# A nanobody against a BLUF domain-containing protein

A phenylalanine stood in a loop just beyond the end of a helix, offering its aromatic ring to a nanobody. It belonged to the target, a BLUF domain-containing protein from Alphaproteobacteria, and the site around it took in the helix, a nearby strand and the loop following that strand.

Target sequence: MPLTQLIYASTPFGFDASLLSNILLDARRCNARDDITGALIARQDLFLQLLEGPEDKVNACYQRIRRDDRHVEVTKLMQRSIKTRLFPSWAMRDDPAYSWMWTMEEVANGAVERATEDEVLNFFTRLSYLKVFPSDGA

Starting nanobody sequence: ELQLVESGGGLVQAGGSLTVSCAASGFTSDDDHTGWSRQAPGKERELVAYINPNGDKLYEDTVKGRFTISRDNAKNTLYLQMNSLKPEDTAMYYCARLTNGPEPKWYWGQGTQVTVSG

A model of the two together, with the target as the first chain:
């Protein structure tokens, strides 16, 4: 069964603490019913999410996310076919202090708009490494 | 029965090149997490290069642009091609593999020494 992997960003513009819980609710809904797994990096200035699963289910999940009024500037950054999941169990990072991520200033100056597929894949590749090799970031 | 054996280490002049290999035996999957780490005398072991189940690669910043990780699934062999070597690259280089699946297990090689003389 072919799987798809999709990365998107959204900007929590003008709204505070409850946006995270709403994005988590959408992710849990997609995950529980549609065999979708992935990872979420959540910050006050940026939500960056990877979704992976059956292509039709991932696409439908992404369209629901795009229609959600509490997502501002939802941008698809990458989509590709994969053979195996990178995050077979859900991974969530709330306000992480990673030196290899965009800073708040970089996001404010347009880092998402300038992002390449390789750049965003590198973030999640690093996250997958930390999940597997936990000696860093504990 | 499952083994990782590194080879190809040695003494090399600064600015030179060297390729180390990790032969795997008994492994049946081509979507494992694989990588190279190194440990210099008196230092902690550090990541050098990593390739995930999707084939995406990660390099430590100090080796980026000089080192290339690659995988030959037909030969069940992981490679690290090291160019523009510096004395700071002197270390024992270890191959690592984490099997993907419901019961993931770590496998490590015994290492191969790389020594870069100035």

At the outset, the nanobody's Tyr50, Trp106 and Trp108 gathered around that ring, the target's Phe133, while its His33, Leu98 and Trp106 met the adjacent Val132. CDR2 reached from the target's helix across to Arg80 in the strand and to Thr84 and Leu86 in the loop.

Each round made one swap in the working design, the best variant up to that point, and was compared with it. All structures and binding outcomes here were predicted by computer, and none was measured.

## Round 1: Y59F

Y59F removed the hydroxyl from Tyr59 in CDR2, which had only grazed the target's Arg126. Predicted binding was essentially unchanged, and the starting design stayed in place.

Phe59 made the same marginal contact, suggesting that the hydroxyl contributed little. Nearby contacts shifted to no net effect: the binder's Asn54, for example, lost hydrogen bonds to the target's Gln5 and Arg80 but gained packing against Ile82.

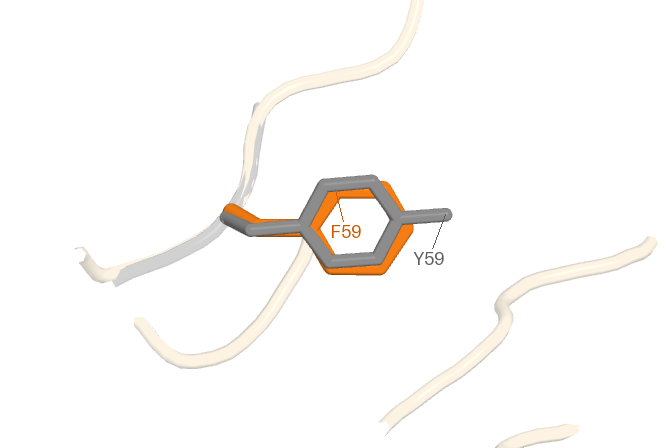
The Y59F swap, with the old side chain in gray and the new in orange; target residues, blue in the close-ups, were too distant to be drawn here. Only one of the repeated predictions is pictured each time, with dashes for its possible hydrogen bonds; a bond that most other predictions lack is treated as absent in the text.

## Round 2: D31E

Asp31 in CDR1 rested against the target's Thr84, and D31E lengthened it while preserving its charge. The variant ranked level with the working design and was set aside.

Glu31 still met Thr84 and also reached the target's Lys83, though without forming a salt bridge. Contact between such flexible side chains probably offered little.

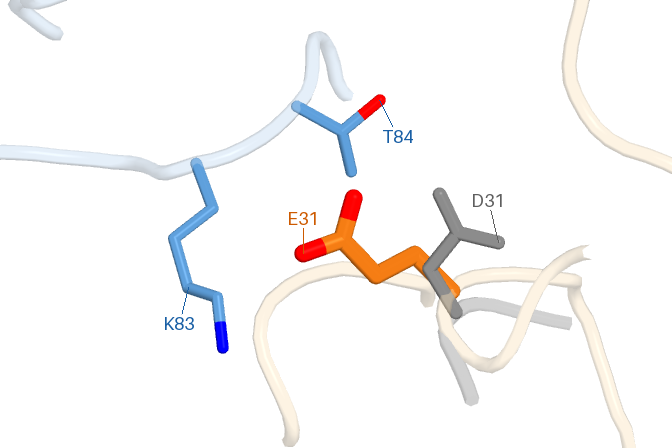
D31E beside the target's Lys83 and Thr84.

## Round 3: N52L

N52L put a hydrocarbon side chain in place of the amide of Asn52, a CDR2 residue that lay against the target's Leu86. Predicted binding was sharply reduced, so Asn52 stayed.

The complex could not be modelled with confidence, leaving the new contacts unknown. Pairing two leucines might seem natural, but this position may have needed something more compact or more polar.

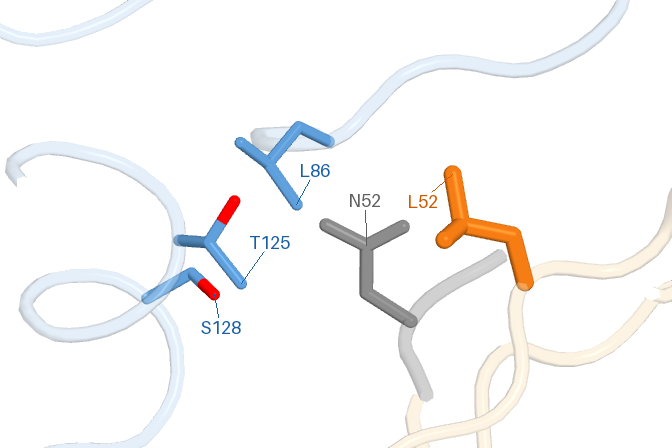
N52L with the target's Leu86, Thr125 and Ser128.

## Round 4: W106Q

Trp106 in CDR3 leaned on the target's Val132 and Phe133, and W106Q exchanged its large ring system for a slender amide side chain. This variant ranked higher and became the working design.

Gln106 kept contact with Phe133 and formed a hydrogen bond to the backbone of Val132. Backbone carbonyls at the end of a helix often lack partners, which may explain why a flexible donor suited this spot. Elsewhere, the binder's Asn54 gave up its hydrogen bonds to the target's Gln5 and Arg80 and met Ile82, while the binder's Asp56 reached the target's Leu121. Those shifts had also appeared in round 1 without benefit, so the gain probably arose around position 106.

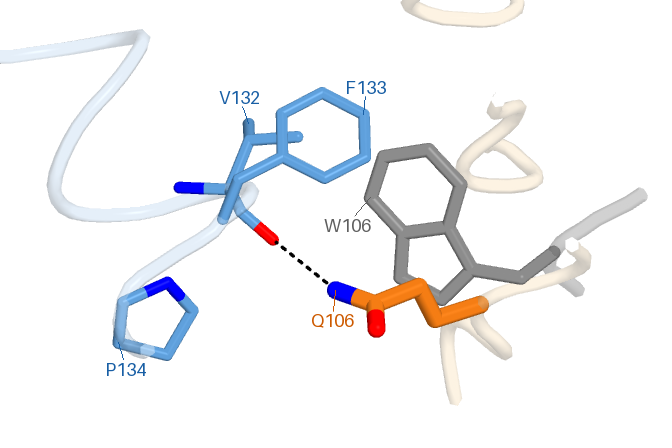
W106Q next to the target's Val132, Phe133 and Pro134.

## Round 5: D56V

D56V placed a branched, nonpolar side chain in CDR2 where Asp56 had formed a salt bridge with the target's Arg80 and touched Leu121. The result ranked far lower and was dropped.

Val56 settled against the target's Thr125, to which the binder's Asn52 gained a hydrogen bond, and the binder's Pro53 moved from the target's Thr84 to Leu86. These contacts apparently could not make up for depriving Arg80 of its charged partner.

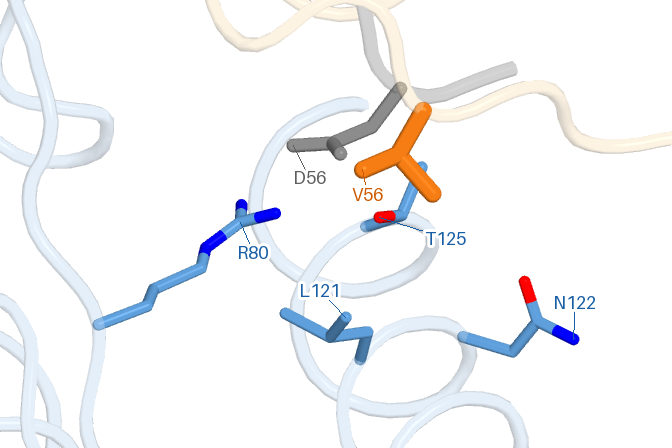
D56V among the target's Arg80, Leu121, Asn122 and Thr125.

## Round 6: N52T

N52T introduced a small hydroxyl-bearing residue where the binder's Asn52 touched the target's Leu86. Predicted binding held steady, and the swap was not carried forward.

Thr52 preserved that contact. The binder's Leu58 shifted from the target's Tyr129 to Thr125, and its Gln106 lost the backbone hydrogen bond, a hint that this bond was not the whole explanation for round 4. Taken with the leucine result, threonine suggested that position 52 suited compact, polar side chains.

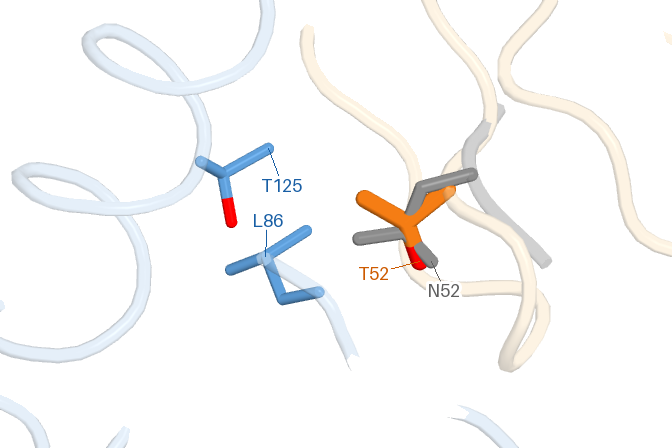
N52T with the target's Leu86 and Thr125.

## Round 7: P53Y

Pro53 in CDR2 sat against the target's Thr84, and P53Y replaced its small, rigid ring with a long aromatic side chain. A large reduction in predicted binding followed, and proline was retained.

No reliable arrangement of the complex emerged, so contacts could not explain the loss. Tyrosine may have been too large for the space beside the target's loop.

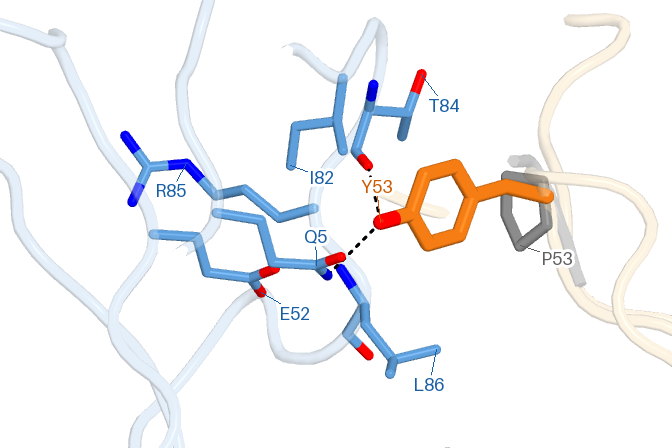
P53Y with target residues including Ile82, Thr84, Arg85 and Leu86.

## Round 8: D56N

D56N kept the shape of the binder's Asp56, which touched the target's Leu121, but removed the charge that paired it with Arg80. The variant ranked far below the working design and was discarded.

Its binding pose was too uncertain to interpret. Still, a close neutral mimic had now fared badly, as valine had, which pointed to the negative charge as the important property at position 56.

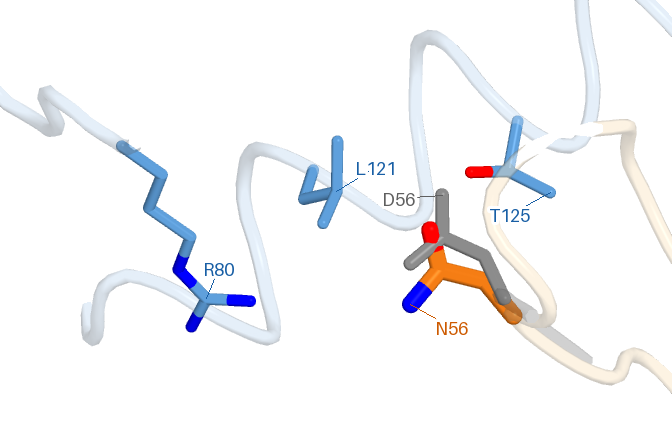
D56N beside the target's Arg80, Leu121 and Thr125.

## Round 9: L98A

Leu98 in CDR3 pressed against the target's Val132, and L98A cut its side chain back to a methyl group. Predicted binding was greatly improved, and L98A joined W106Q in the working design.

Although smaller, Ala98 touched Phe133 as well as Val132. The binder's Pro104 also came against Val132, its Asn100 formed a hydrogen bond to the backbone of the target's Arg85, and its Asp56 regained contact with the target's Thr125. Leucine had probably acted as a wedge, and removing its bulk seemed to let CDR3 settle closer to the surface.

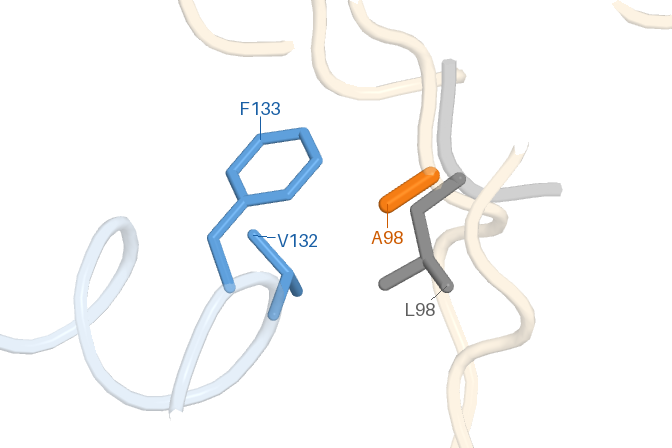
L98A facing the target's Val132 and Phe133.

## Round 10: N100L

N100L removed the amide through which Asn100 in CDR3 bonded to the backbone of the target's Arg85. The ranking hardly moved, and Asn100 was kept.

Leu100 lay against the target's Thr84 instead. Either this packing compensated for the hydrogen bond, or the bond had been worth little.

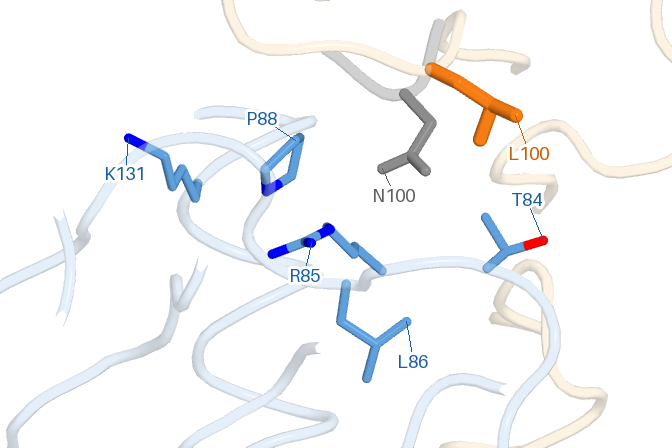
N100L near the target's Thr84, Arg85, Leu86, Pro88 and Lys131.

## Round 11: R97M

Arg97, at the base of CDR3, made only glancing contact with the target's Phe133, and R97M substituted a long, uncharged side chain. With predicted binding about the same, the working design stood.

Met97 was equally peripheral, so the charge here probably mattered little to recognition. A new hydrogen bond between the binder's Asp31 and the target's Thr84 brought no evident advantage.

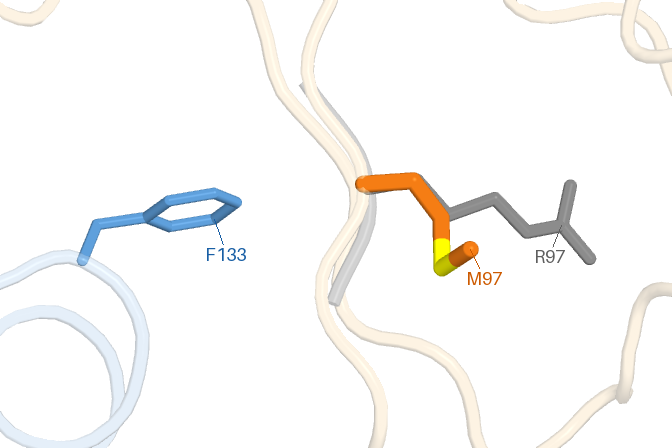
R97M and the target's Phe133.

## Round 12: G101S

G101S added a small side chain to Gly101 in CDR3, which skimmed the target's Pro88 and Lys131. This variant ranked alongside the working design and was not adopted.

Ser101 merely brushed Pro88. The binder's Pro102 gained packing on Pro88 and its Asp31 bonded to the target's Thr84, while its Asp56 lost touch with the target's Thr125. The loop seemed to have room for serine but little use for it.

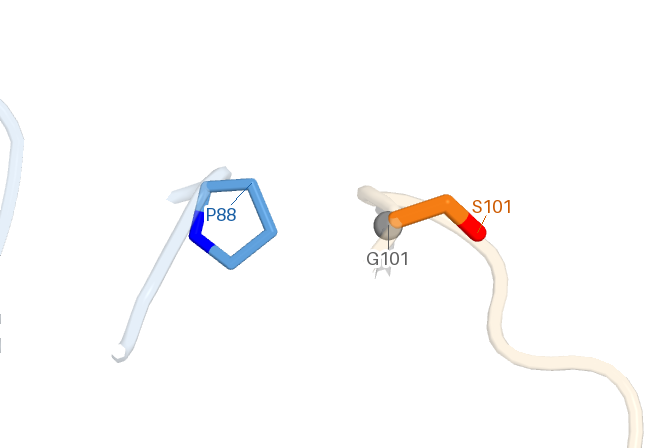
G101S near the target's Pro88.

## Round 13: P102D

Pro102 in CDR3 lay just within reach of the target's Ser89, and P102D made it acidic and more flexible. Predicted binding was effectively unchanged, so proline remained.

Asp102 formed a hydrogen bond with Ser89. At the rim of an interface such a bond largely replaces one to water, which may be why it yielded nothing.

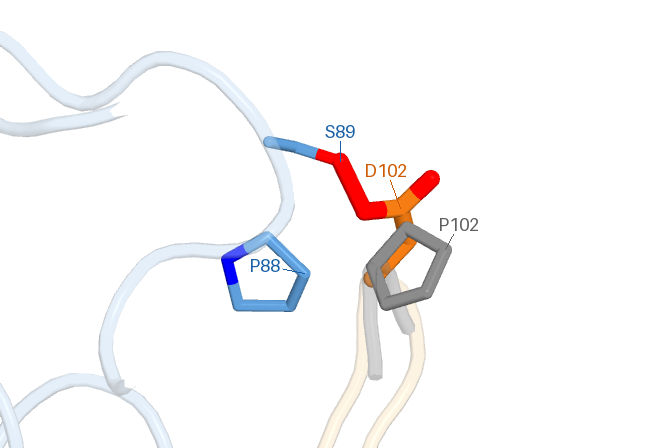
P102D beside the target's Pro88 and Ser89.

## Round 14: P102H

P102H put an imidazole ring in place of the same proline at the fringe of the target's Ser89. The swap ranked neither clearly higher nor lower and was left behind.

His102 rested against Ser89. With proline, aspartate and histidine all performing alike, the position appeared to have little influence.

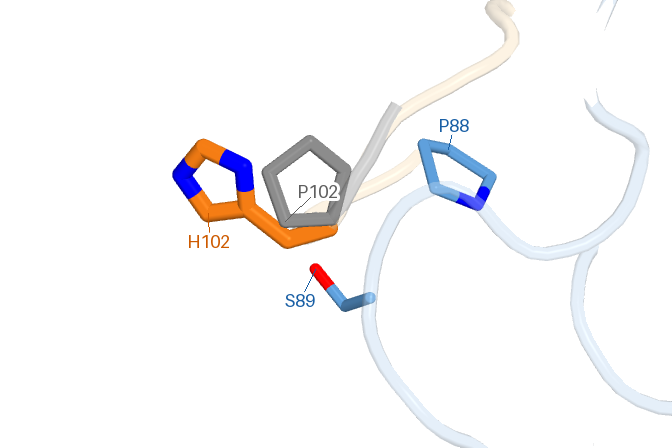
P102H beside the target's Pro88 and Ser89.

## Round 15: Y50A

Tyr50 in CDR2 spanned the target's Thr125, Tyr129 and Phe133 and formed a hydrogen bond with Ser128. Y50A removed both its ring and its hydroxyl. Predicted binding showed no real change, and the working design kept tyrosine.

Ala50 touched only Tyr129. The binder's His33 came against Ser128 and its Asp31 bonded to the target's Thr84, while its Asp56 left Thr125. The gains may have offered some compensation, but the contacts did not fully explain why so large a deletion was tolerated.

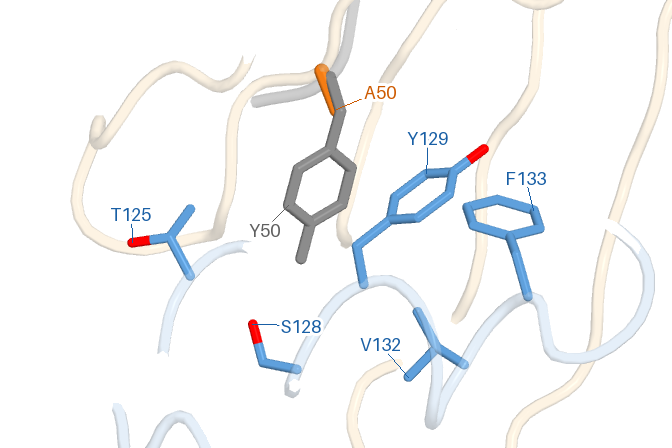
Y50A with the target's Thr125, Ser128, Tyr129, Val132 and Phe133.

## Round 16: P53H

P53H replaced the binder's Pro53, which by now made only faint contact with the target's Thr84 and Leu86. The variant ranked about even with the working design and did not displace it.

His53 lay against the target's Lys83 and Thr84, and the binder's Asn54 gained a hydrogen bond to the Lys83 backbone. In exchange, the binder's Tyr50 lost its bond to the target's Ser128, and its Asn52 parted from Leu86. Histidine may have fitted where the larger tyrosine could not, although tyrosine had been tried before L98A was present.

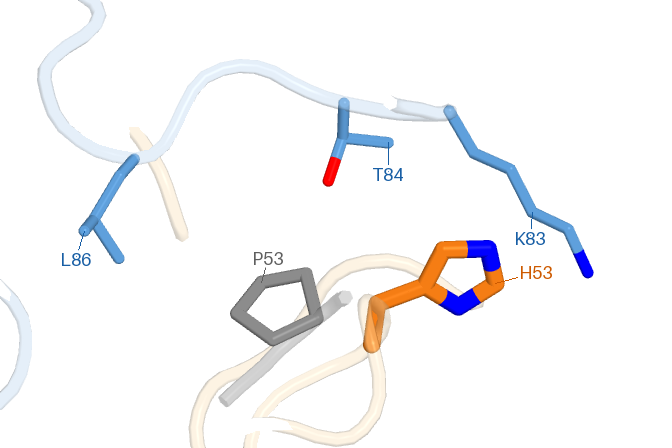
P53H with the target's Lys83, Thr84 and Leu86.

## The final design and what the target favored

The best design came from round 9. It carried W106Q and L98A, had a confidently modelled interface, and ranked far higher than the start.

Final nanobody sequence: ELQLVESGGGLVQAGGSLTVSCAASGFTSDDDHTGWSRQAPGKERELVAYINPNGDKLYEDTVKGRFTISRDNAKNTLYLQMNSLKPEDTAMYYCARATNGPEPKQYWGQGTQVTVSG

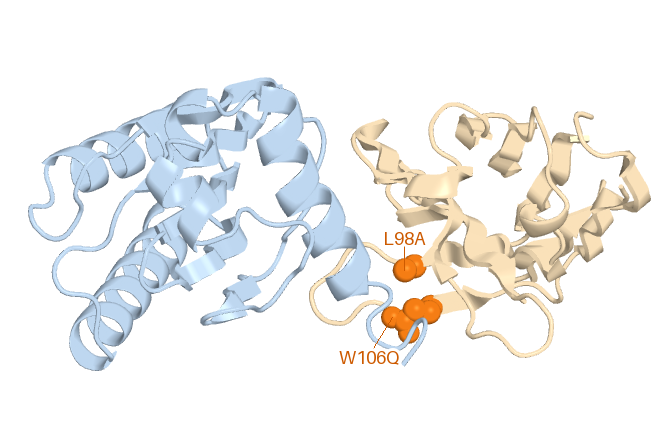
The whole final complex, with the target in pale blue, the binder in pale orange and the side chains changed by L98A and W106Q as orange spheres.

The predictions favored a close, uncrowded fit around the target's Val132 and Phe133. On the binder, that meant a small side chain at position 98 and a slender, polar one at 106, where leucine and tryptophan respectively did less well. The binder's His33, Ala96, Pro104 and Trp108 also lined this patch, though their importance went untested.

Across the site, the predictions favored a negative charge at binder position 56, facing the target's Arg80, and a compact, polar residue such as asparagine or threonine at 52, beside the target's Leu86. Binder position 53 accepted proline or histidine. The swaps tried at 31, 50, 59, 97 and 100 to 102 made little difference, even when they added or removed contacts. For predicted binding, the things to avoid were a neutral residue at 56, leucine at 52, tyrosine at 53, and excess bulk where CDR3 met the end of the target's helix.